The site addressed here, on the VRR-NUC domain-containing protein from Paracoccus homiensis, poses a mixed chemical problem. A helix presents small side chains and a tryptophan beside a short strand, and acidic residues and arginines lie around them. A binder, in this case a nanobody (VHH), has to cover the nonpolar surface while accommodating the charges and backbone groups that it screens from water.

Target sequence: MWRGRAGRRGRSPSGTKRRADLEGPIQRAVVDRLRFELPGAIVHHSPNEVPLDGEDVRAAIAKAKRNGMVPGFPDVVVVLACRPVTLFFEVKAEGGRETKAQRKLREAATSAGHLWAVVRSQTEAVACLDAWGIDRRGVTRT

Starting nanobody: EVQLVESGGGLVQAGGSLRLSCVASGIDIRTSTMAWYRQPPGNERDWVATIGGDRTLYADSVKGRFTVSRDNAKNTLYLQMNSLEPEDTATYYCWDLDDSIWGQGTLVTVSS

Predicted structure:
Amino acid sequence: MWRGRAGRRGRSPSGTKRRADLEGPIQRAVVDRLRFELPGAIVHHSPNEVPLDGEDVRAAIAKAKRNGMVPGFPDVVVVLACRPVTLFFEVKAEGGRETKAQRKLREAATSAGHLWAVVRSQTEAVACLDAWGIDRRGVTRT
Amino acid sequence: EVQLVESGGGLVQAGGSLRLSCVASGIDIRTSTMAWYRQPPGNERDWVATIGGDRTLYADSVKGRFTVSRDNAKNTLYLQMNSLEPEDTATYYCWDLDDSIWGQGTLVTVSS
């Protein structure tokens, strides 16, 4: 069940682990909202985390890449029912930025005609749909 | 670092015109998808217009009255607003969709 309580802002010495904790609820809200707005679309969360327990970090990443993991792949992928375009959403907490790997993928995806955005809330994801002219529940764009 | 700064807002009478500017730094607007949004008093932000690549798109409520354009040499996005109505009263924001960066907004008040 989705909780409606506002998230707490935390300061963390490393930031990476704490930001991933903050991004999970945002990502779930984004997925839920996109499924509501786009009832015929496939909305998929890409599990990008590499399990690190009991393994060297470099070895774990190398194994994931050998199995087909693409560094920087976006958190949410949307396949539209009626258009031959894929939407990619990278979910970031406040202050989060795209990595170099993410930027390379964004350039490749957008050059191929797909749509990519960084979003910090489910409301921003809906804003992207509108700005891209994508029809959504009760709203038709031309 | 990406920054967007809107300007050009103010008080204008119904039927009047106003041009808003959004100066970008840290990105090249030629390769970015940029949009204008507005937030009427007490309401959520509404999409106004998008420019990206070769495409421009407009919300139905502003189509024919507003024009989005850009000056690549000045790295500046413009919104030309004509035939303004009191319903156009809002804080106007530019947004870089690629980086999820918003400007601070510029207030437009249209008096009857």

All structures and binding changes here are computed predictions of the interface, not measurements. Residues are numbered sequentially along each chain, without an antibody numbering scheme.

In the starting model, nanobody residues Y37, W47, T50, W95 and L97 lie against the target helix spanning E124 to W132, and the nanobody's W102 hydrogen-bonds to target E124. Each step makes its substitutions in the incumbent, the best nanobody so far, and is judged against it.

Step 1 is L97N in CDR3, where the leucine rests against target C128, A131 and W132. Predicted binding is weaker, and the starting design remains the incumbent. The variant has no reliable pose, so its contacts are unknown, but a polar amide is probably a poor replacement for hydrocarbon on this nonpolar patch.

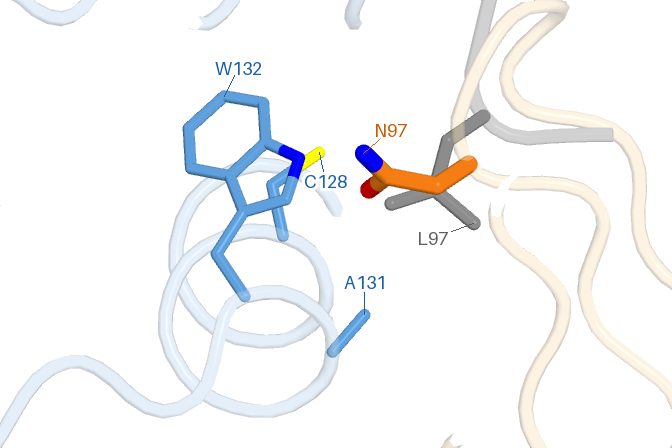
L97N, with the old side chain in gray, the new one in orange, and target C128, A131 and W132 in blue. These views use one predicted model apiece and draw its polar contacts as dashes; a bond that most other predictions lack is treated as absent in the text.

Step 2 makes S100T, also in CDR3. The serine sits against target V118 and hydrogen-bonds both to its backbone and to target E124. The variant is predicted to bind far worse and is dropped. Its placement is uncertain, but since threonine keeps the hydroxyl, the likely difficulty is finding room for the added methyl group.

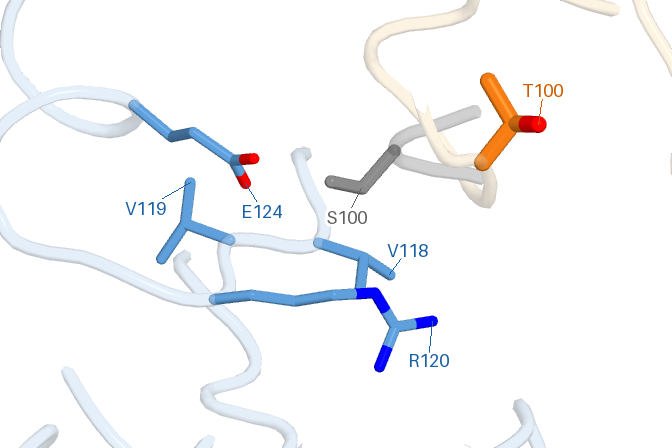
S100T beside target V118, V119, R120 and E124.

Step 3, L57N, changes a CDR2 leucine that only grazes target A131, W132 and G133. Predicted binding weakens, so the leucine stays. No dependable pose emerges, and such light contacts explain little, although a nonpolar side chain may suit this end of the helix.

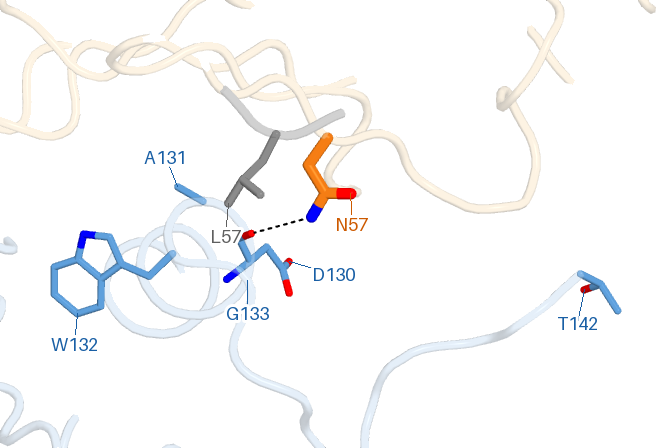
L57N near target D130, A131, W132 and G133.

In step 4, T50F replaces a CDR2 threonine that lies against target A131 and hydrogen-bonds to its backbone. Predicted binding is much weaker, and the incumbent stands. The new contacts cannot be assigned. Phenylalanine has no hydroxyl for that bond, and its ring may be too large to sit so near the helix.

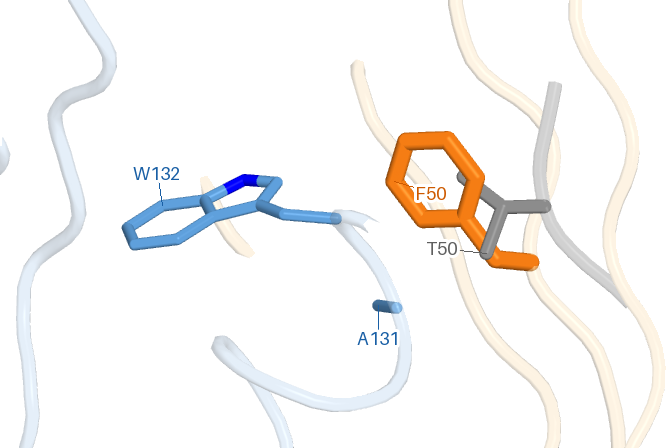
T50F with target A131 and W132.

Step 5 combines T50Q and S100A, changing the residues that hydrogen-bond to the target backbone at A131 and V118, respectively. The pair is predicted to bind far worse, and neither is kept. The pose is unreliable. Glutamine may be too long for the threonine's place, and alanine lacks the serine's hydroxyl, but the loss cannot be assigned to either alone.

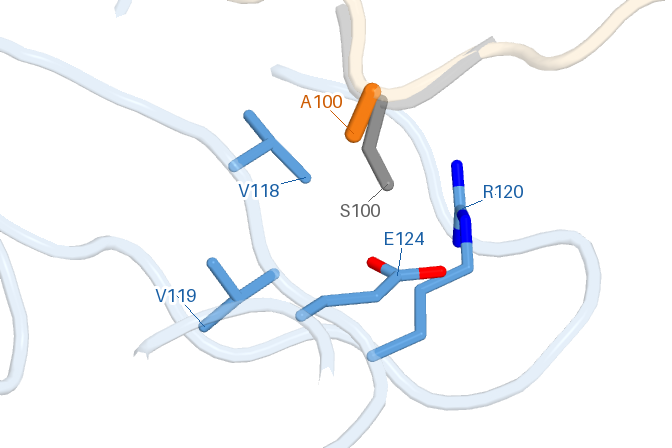
S100A, with the variant laid onto the earlier design's pose, near target V118, R120 and E124.

Step 6 tries S100Y at the serine that bridges target V118 and E124. Predicted binding falls sharply, leaving the incumbent in place. There is no trustworthy pose to inspect, but a phenol ring plausibly crowds the space where CDR3 meets the target strand.

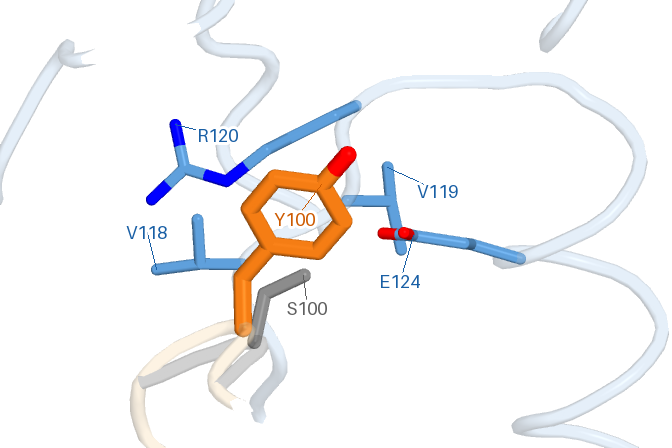
S100Y superimposed on the earlier design's pose, with target V118, R120 and E124.

Step 7, S100V, puts a branched nonpolar side chain in place of the same serine, between target V118 and E124. This variant is also predicted to bind far worse and is set aside, its contacts unresolved. Valine and threonine have similar shapes and fare similarly despite their different polarity, which points toward bulk as the shared problem.

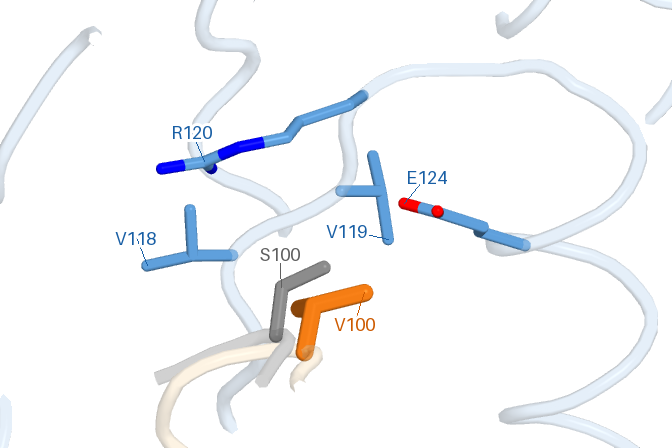
S100V alongside target V118, V119, R120 and E124.

Step 8 is D99W in CDR3, where the aspartate lies close to another negative charge, target E98. Predicted binding is stronger, and the variant becomes the incumbent. The tryptophan only brushes target R106, V118 and R120, so new packing hardly accounts for the gain. Relief of charge repulsion in this particular arrangement of the loop may contribute, without implying any need for an aromatic ring.

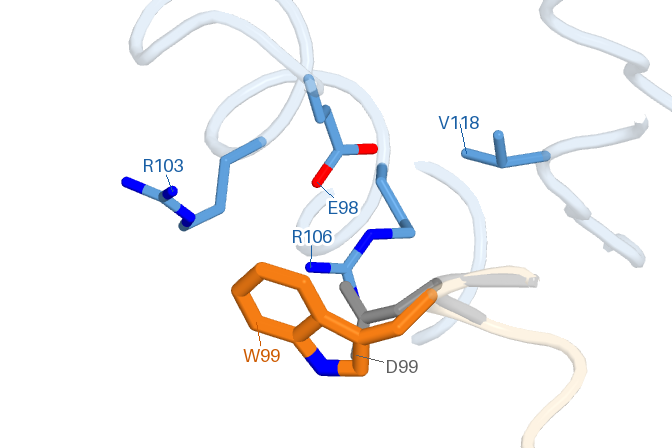
D99W among target E98, R103, R106 and V118.

Step 9 makes L57Y. In the incumbent, this CDR2 leucine now rests against target W132. The variant is predicted to bind worse and is not carried forward. The tyrosine makes only glancing contact with target A131, suggesting that the larger, flatter side chain cannot reproduce the leucine's fit against the tryptophan.

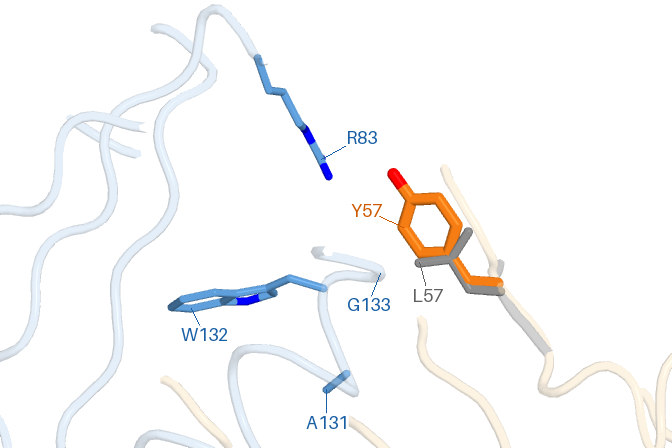
L57Y with target R83, A131, W132 and G133.

Step 10 pairs W95F with L97F in CDR3. The tryptophan covers target E124, A127 and C128. The leucine contacts target C128, A131 and W132, and its backbone now hydrogen-bonds to that of target V118. Predicted binding is far weaker, so both original residues stay. No reliable pose is available. Shrinking one side chain while enlarging the other may spoil their joint fit along the helix, though their effects cannot be separated.

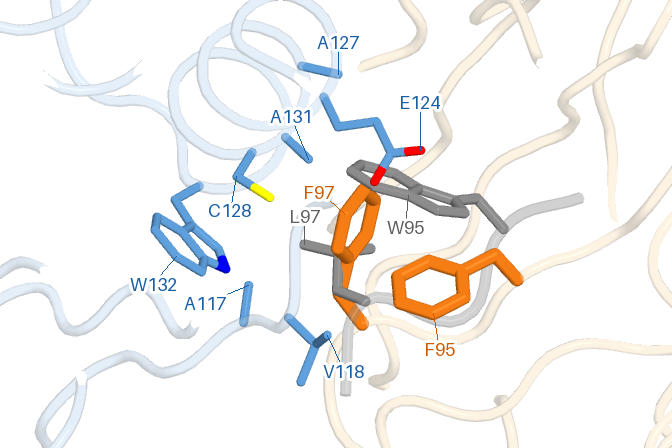
W95F and L97F with target V118, E124, A127, C128, A131 and W132.

Step 11 changes that tryptophan alone with W95V, at its contact with target E124, A127 and C128. The result is much weaker predicted binding and no change of incumbent. Although the variant cannot be placed with confidence, valine is probably too small to span the turn of helix that the indole covers.

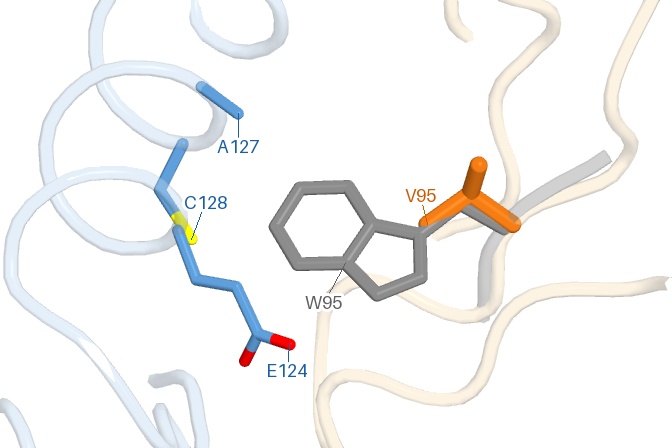
W95V laid onto the earlier design's pose, beside target E124, A127 and C128.

Step 12 brings together T33I and S100N. The CDR1 threonine just reaches target W132, while the serine bonds to target V118 and E124. The combination is predicted to bind far worse and is discarded, with its contacts uncertain. Asparagine fits the pattern of larger residues faring badly at nanobody position 100, but the isoleucine could also contribute.

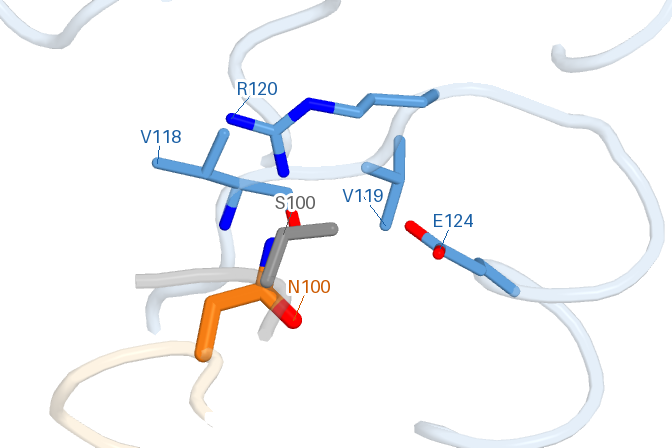
S100N near target V118, V119, R120 and E124.

Step 13, D98Y, replaces a CDR3 aspartate that forms a salt bridge with target R106. The variant is predicted to bind better and takes over as incumbent, carrying both Y98 and W99. The tyrosine lies against target R106 and W116. An aromatic ring can pack along both an arginine and an indole, and that broader contact may be worth more here than a salt bridge competing with water.

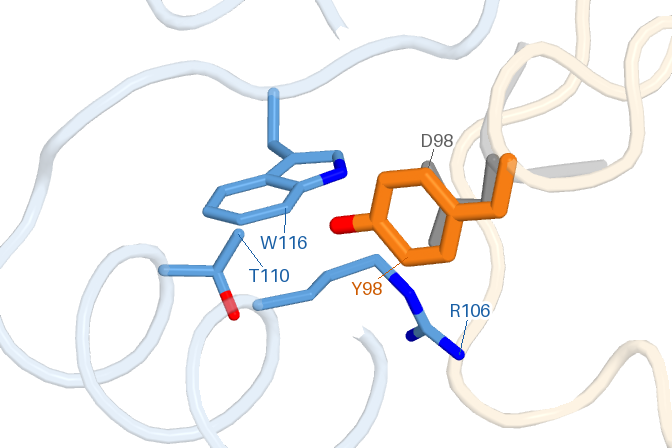
D98Y with target R106, T110 and W116.

Step 14 introduces T50W where the threonine still touches target A131 and bonds to its backbone. Predicted binding is far weaker, and threonine is retained. The pose is uncertain, but the result echoes phenylalanine at this position: a large ring probably obstructs the close approach that a short hydroxyl-bearing side chain allows.

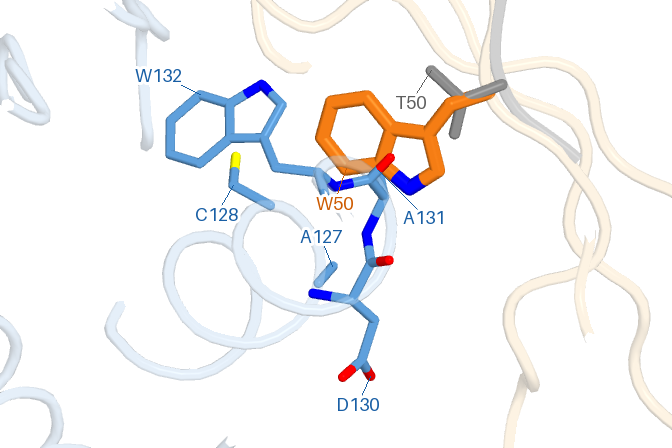
T50W overlaid on the earlier design's pose, with target A127, C128, D130, A131 and W132.

Step 15 combines D54S and S100G. The CDR2 aspartate has no consistent contact with the target. The CDR3 serine hydrogen-bonds to target E124 and the V118 backbone, and lies against target V118 and R120. Predicted binding is stronger, and both substitutions enter the incumbent.

The nanobody's S54 likewise finds no steady partner, while G100 gives up the serine's contacts and makes a backbone hydrogen bond to target R120. The serine's bonds therefore appear dispensable. Glycine's small size and conformational freedom may let the main chain settle against the target, which would fit the poor showing of larger residues here. Neither substitution is tested alone, however, so the credit stays with the pair.

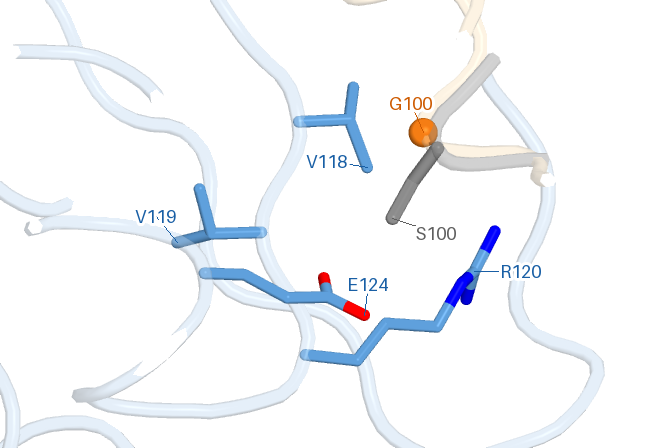
S100G beside target V118, V119, R120 and E124.

Step 16 joins T50W to L97I. The threonine bonds to the backbone of target A131, and the leucine contacts target C128 and W132 while pairing its backbone with target V118. The variant is predicted to bind far worse and is rejected, without a dependable pose. T50W already caused a large predicted loss by itself, so this says little about whether isoleucine is tolerated.

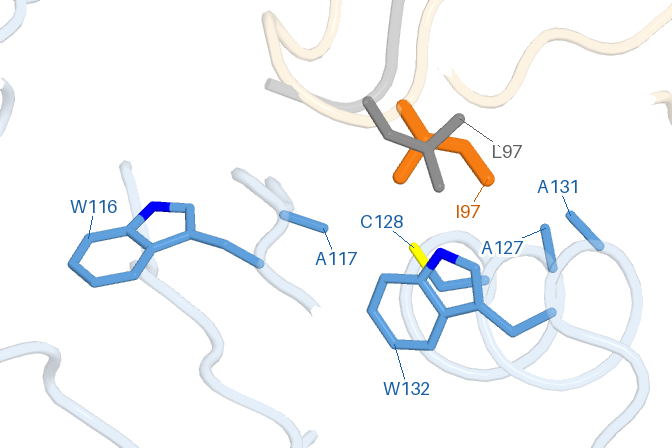
L97I with target W116, A117, C128, A131 and W132.

Step 17 makes Y58L and W95K. The CDR2 tyrosine has no persistent target contact, whereas the tryptophan lies across target E124, A127 and C128. Predicted binding is much weaker, and the incumbent holds. The new contacts are unknown. Lysine could in principle pair with the glutamate, but it lacks the indole's broad face. Losing that face is the likelier cause given W95V, although Y58L cannot be excluded.

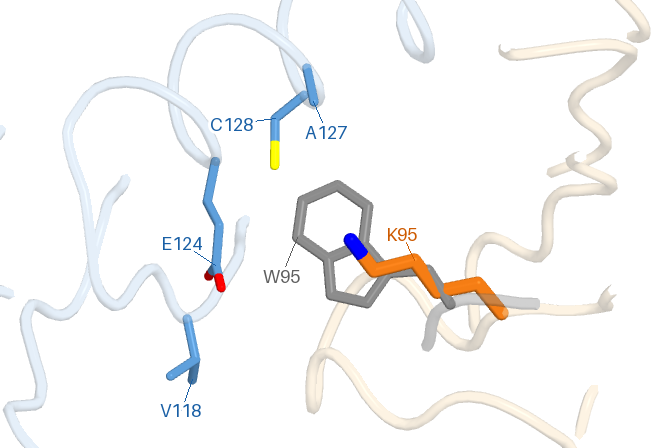
W95K near target V118, E124, A127 and C128.

Step 18 is W99D, which restores the starting residue where the tryptophan now makes a backbone hydrogen bond to target R120. The variant is predicted to bind better and becomes the incumbent. Aspartate keeps the same backbone bond, so the contacts do not explain the gain. Its earlier closeness to target E98 does not reappear. One reading is that, between the nanobody's Y98 and G100, this position sits differently, and a negative charge near the arginine is now acceptable or helpful.

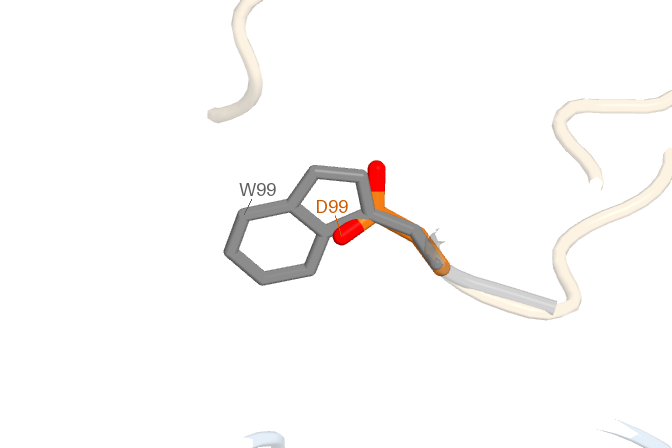
W99D, with no target residue close enough to be drawn.

The best design overall is this last incumbent: EVQLVESGGGLVQAGGSLRLSCVASGIDIRTSTMAWYRQPPGNERDWVATIGGSRTLYADSVKGRFTVSRDNAKNTLYLQMNSLEPEDTATYYCWDLYDGIWGQGTLVTVSS

It differs from the start by D54S, D98Y and S100G. Its predicted binding is far stronger than that of the starting nanobody, and its interface is modelled with confidence.

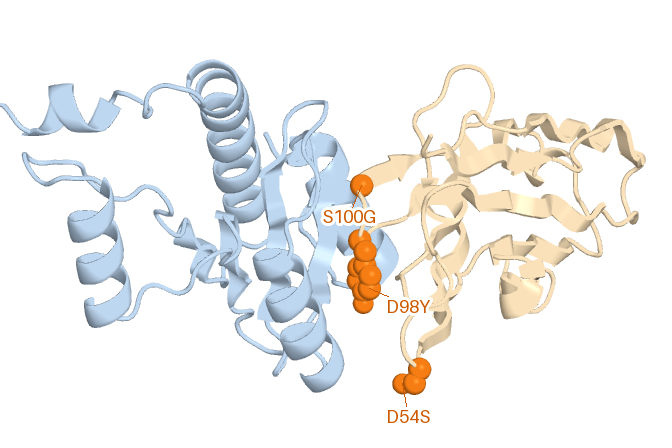
The whole final complex, with the target in pale blue, the nanobody in pale orange, and the side chains that differ from the start as orange spheres.

Against the target helix, the predictions favor closely fitted, mostly nonpolar coverage. The nanobody supplies a broad tryptophan at 95 over target E124, A127 and C128, a leucine at 97 against target A117, C128 and W132, and another leucine at 57 against target W132. A small threonine at 50 bonds to the backbone of target A131. The framework's Y37, W47 and W102 also contact this helix, though no step varies them.

Beside the target strand, the favored CDR3 has a tyrosine at 98 against target R106, T110 and W116, and otherwise relies on its main chain: L97 bonds to target V118, and D99 and G100 bond to target R120. Position 100 appears to want minimal bulk, with the caveat that glycine arrives together with D54S. The preferred side chain at 99 seems to depend on its neighbors, so it is worth retesting when they change. The predictions argue against large rings at 50, a small side chain at 95, asparagine at 57 or 97, tyrosine at 57, and side chains larger than serine at 100.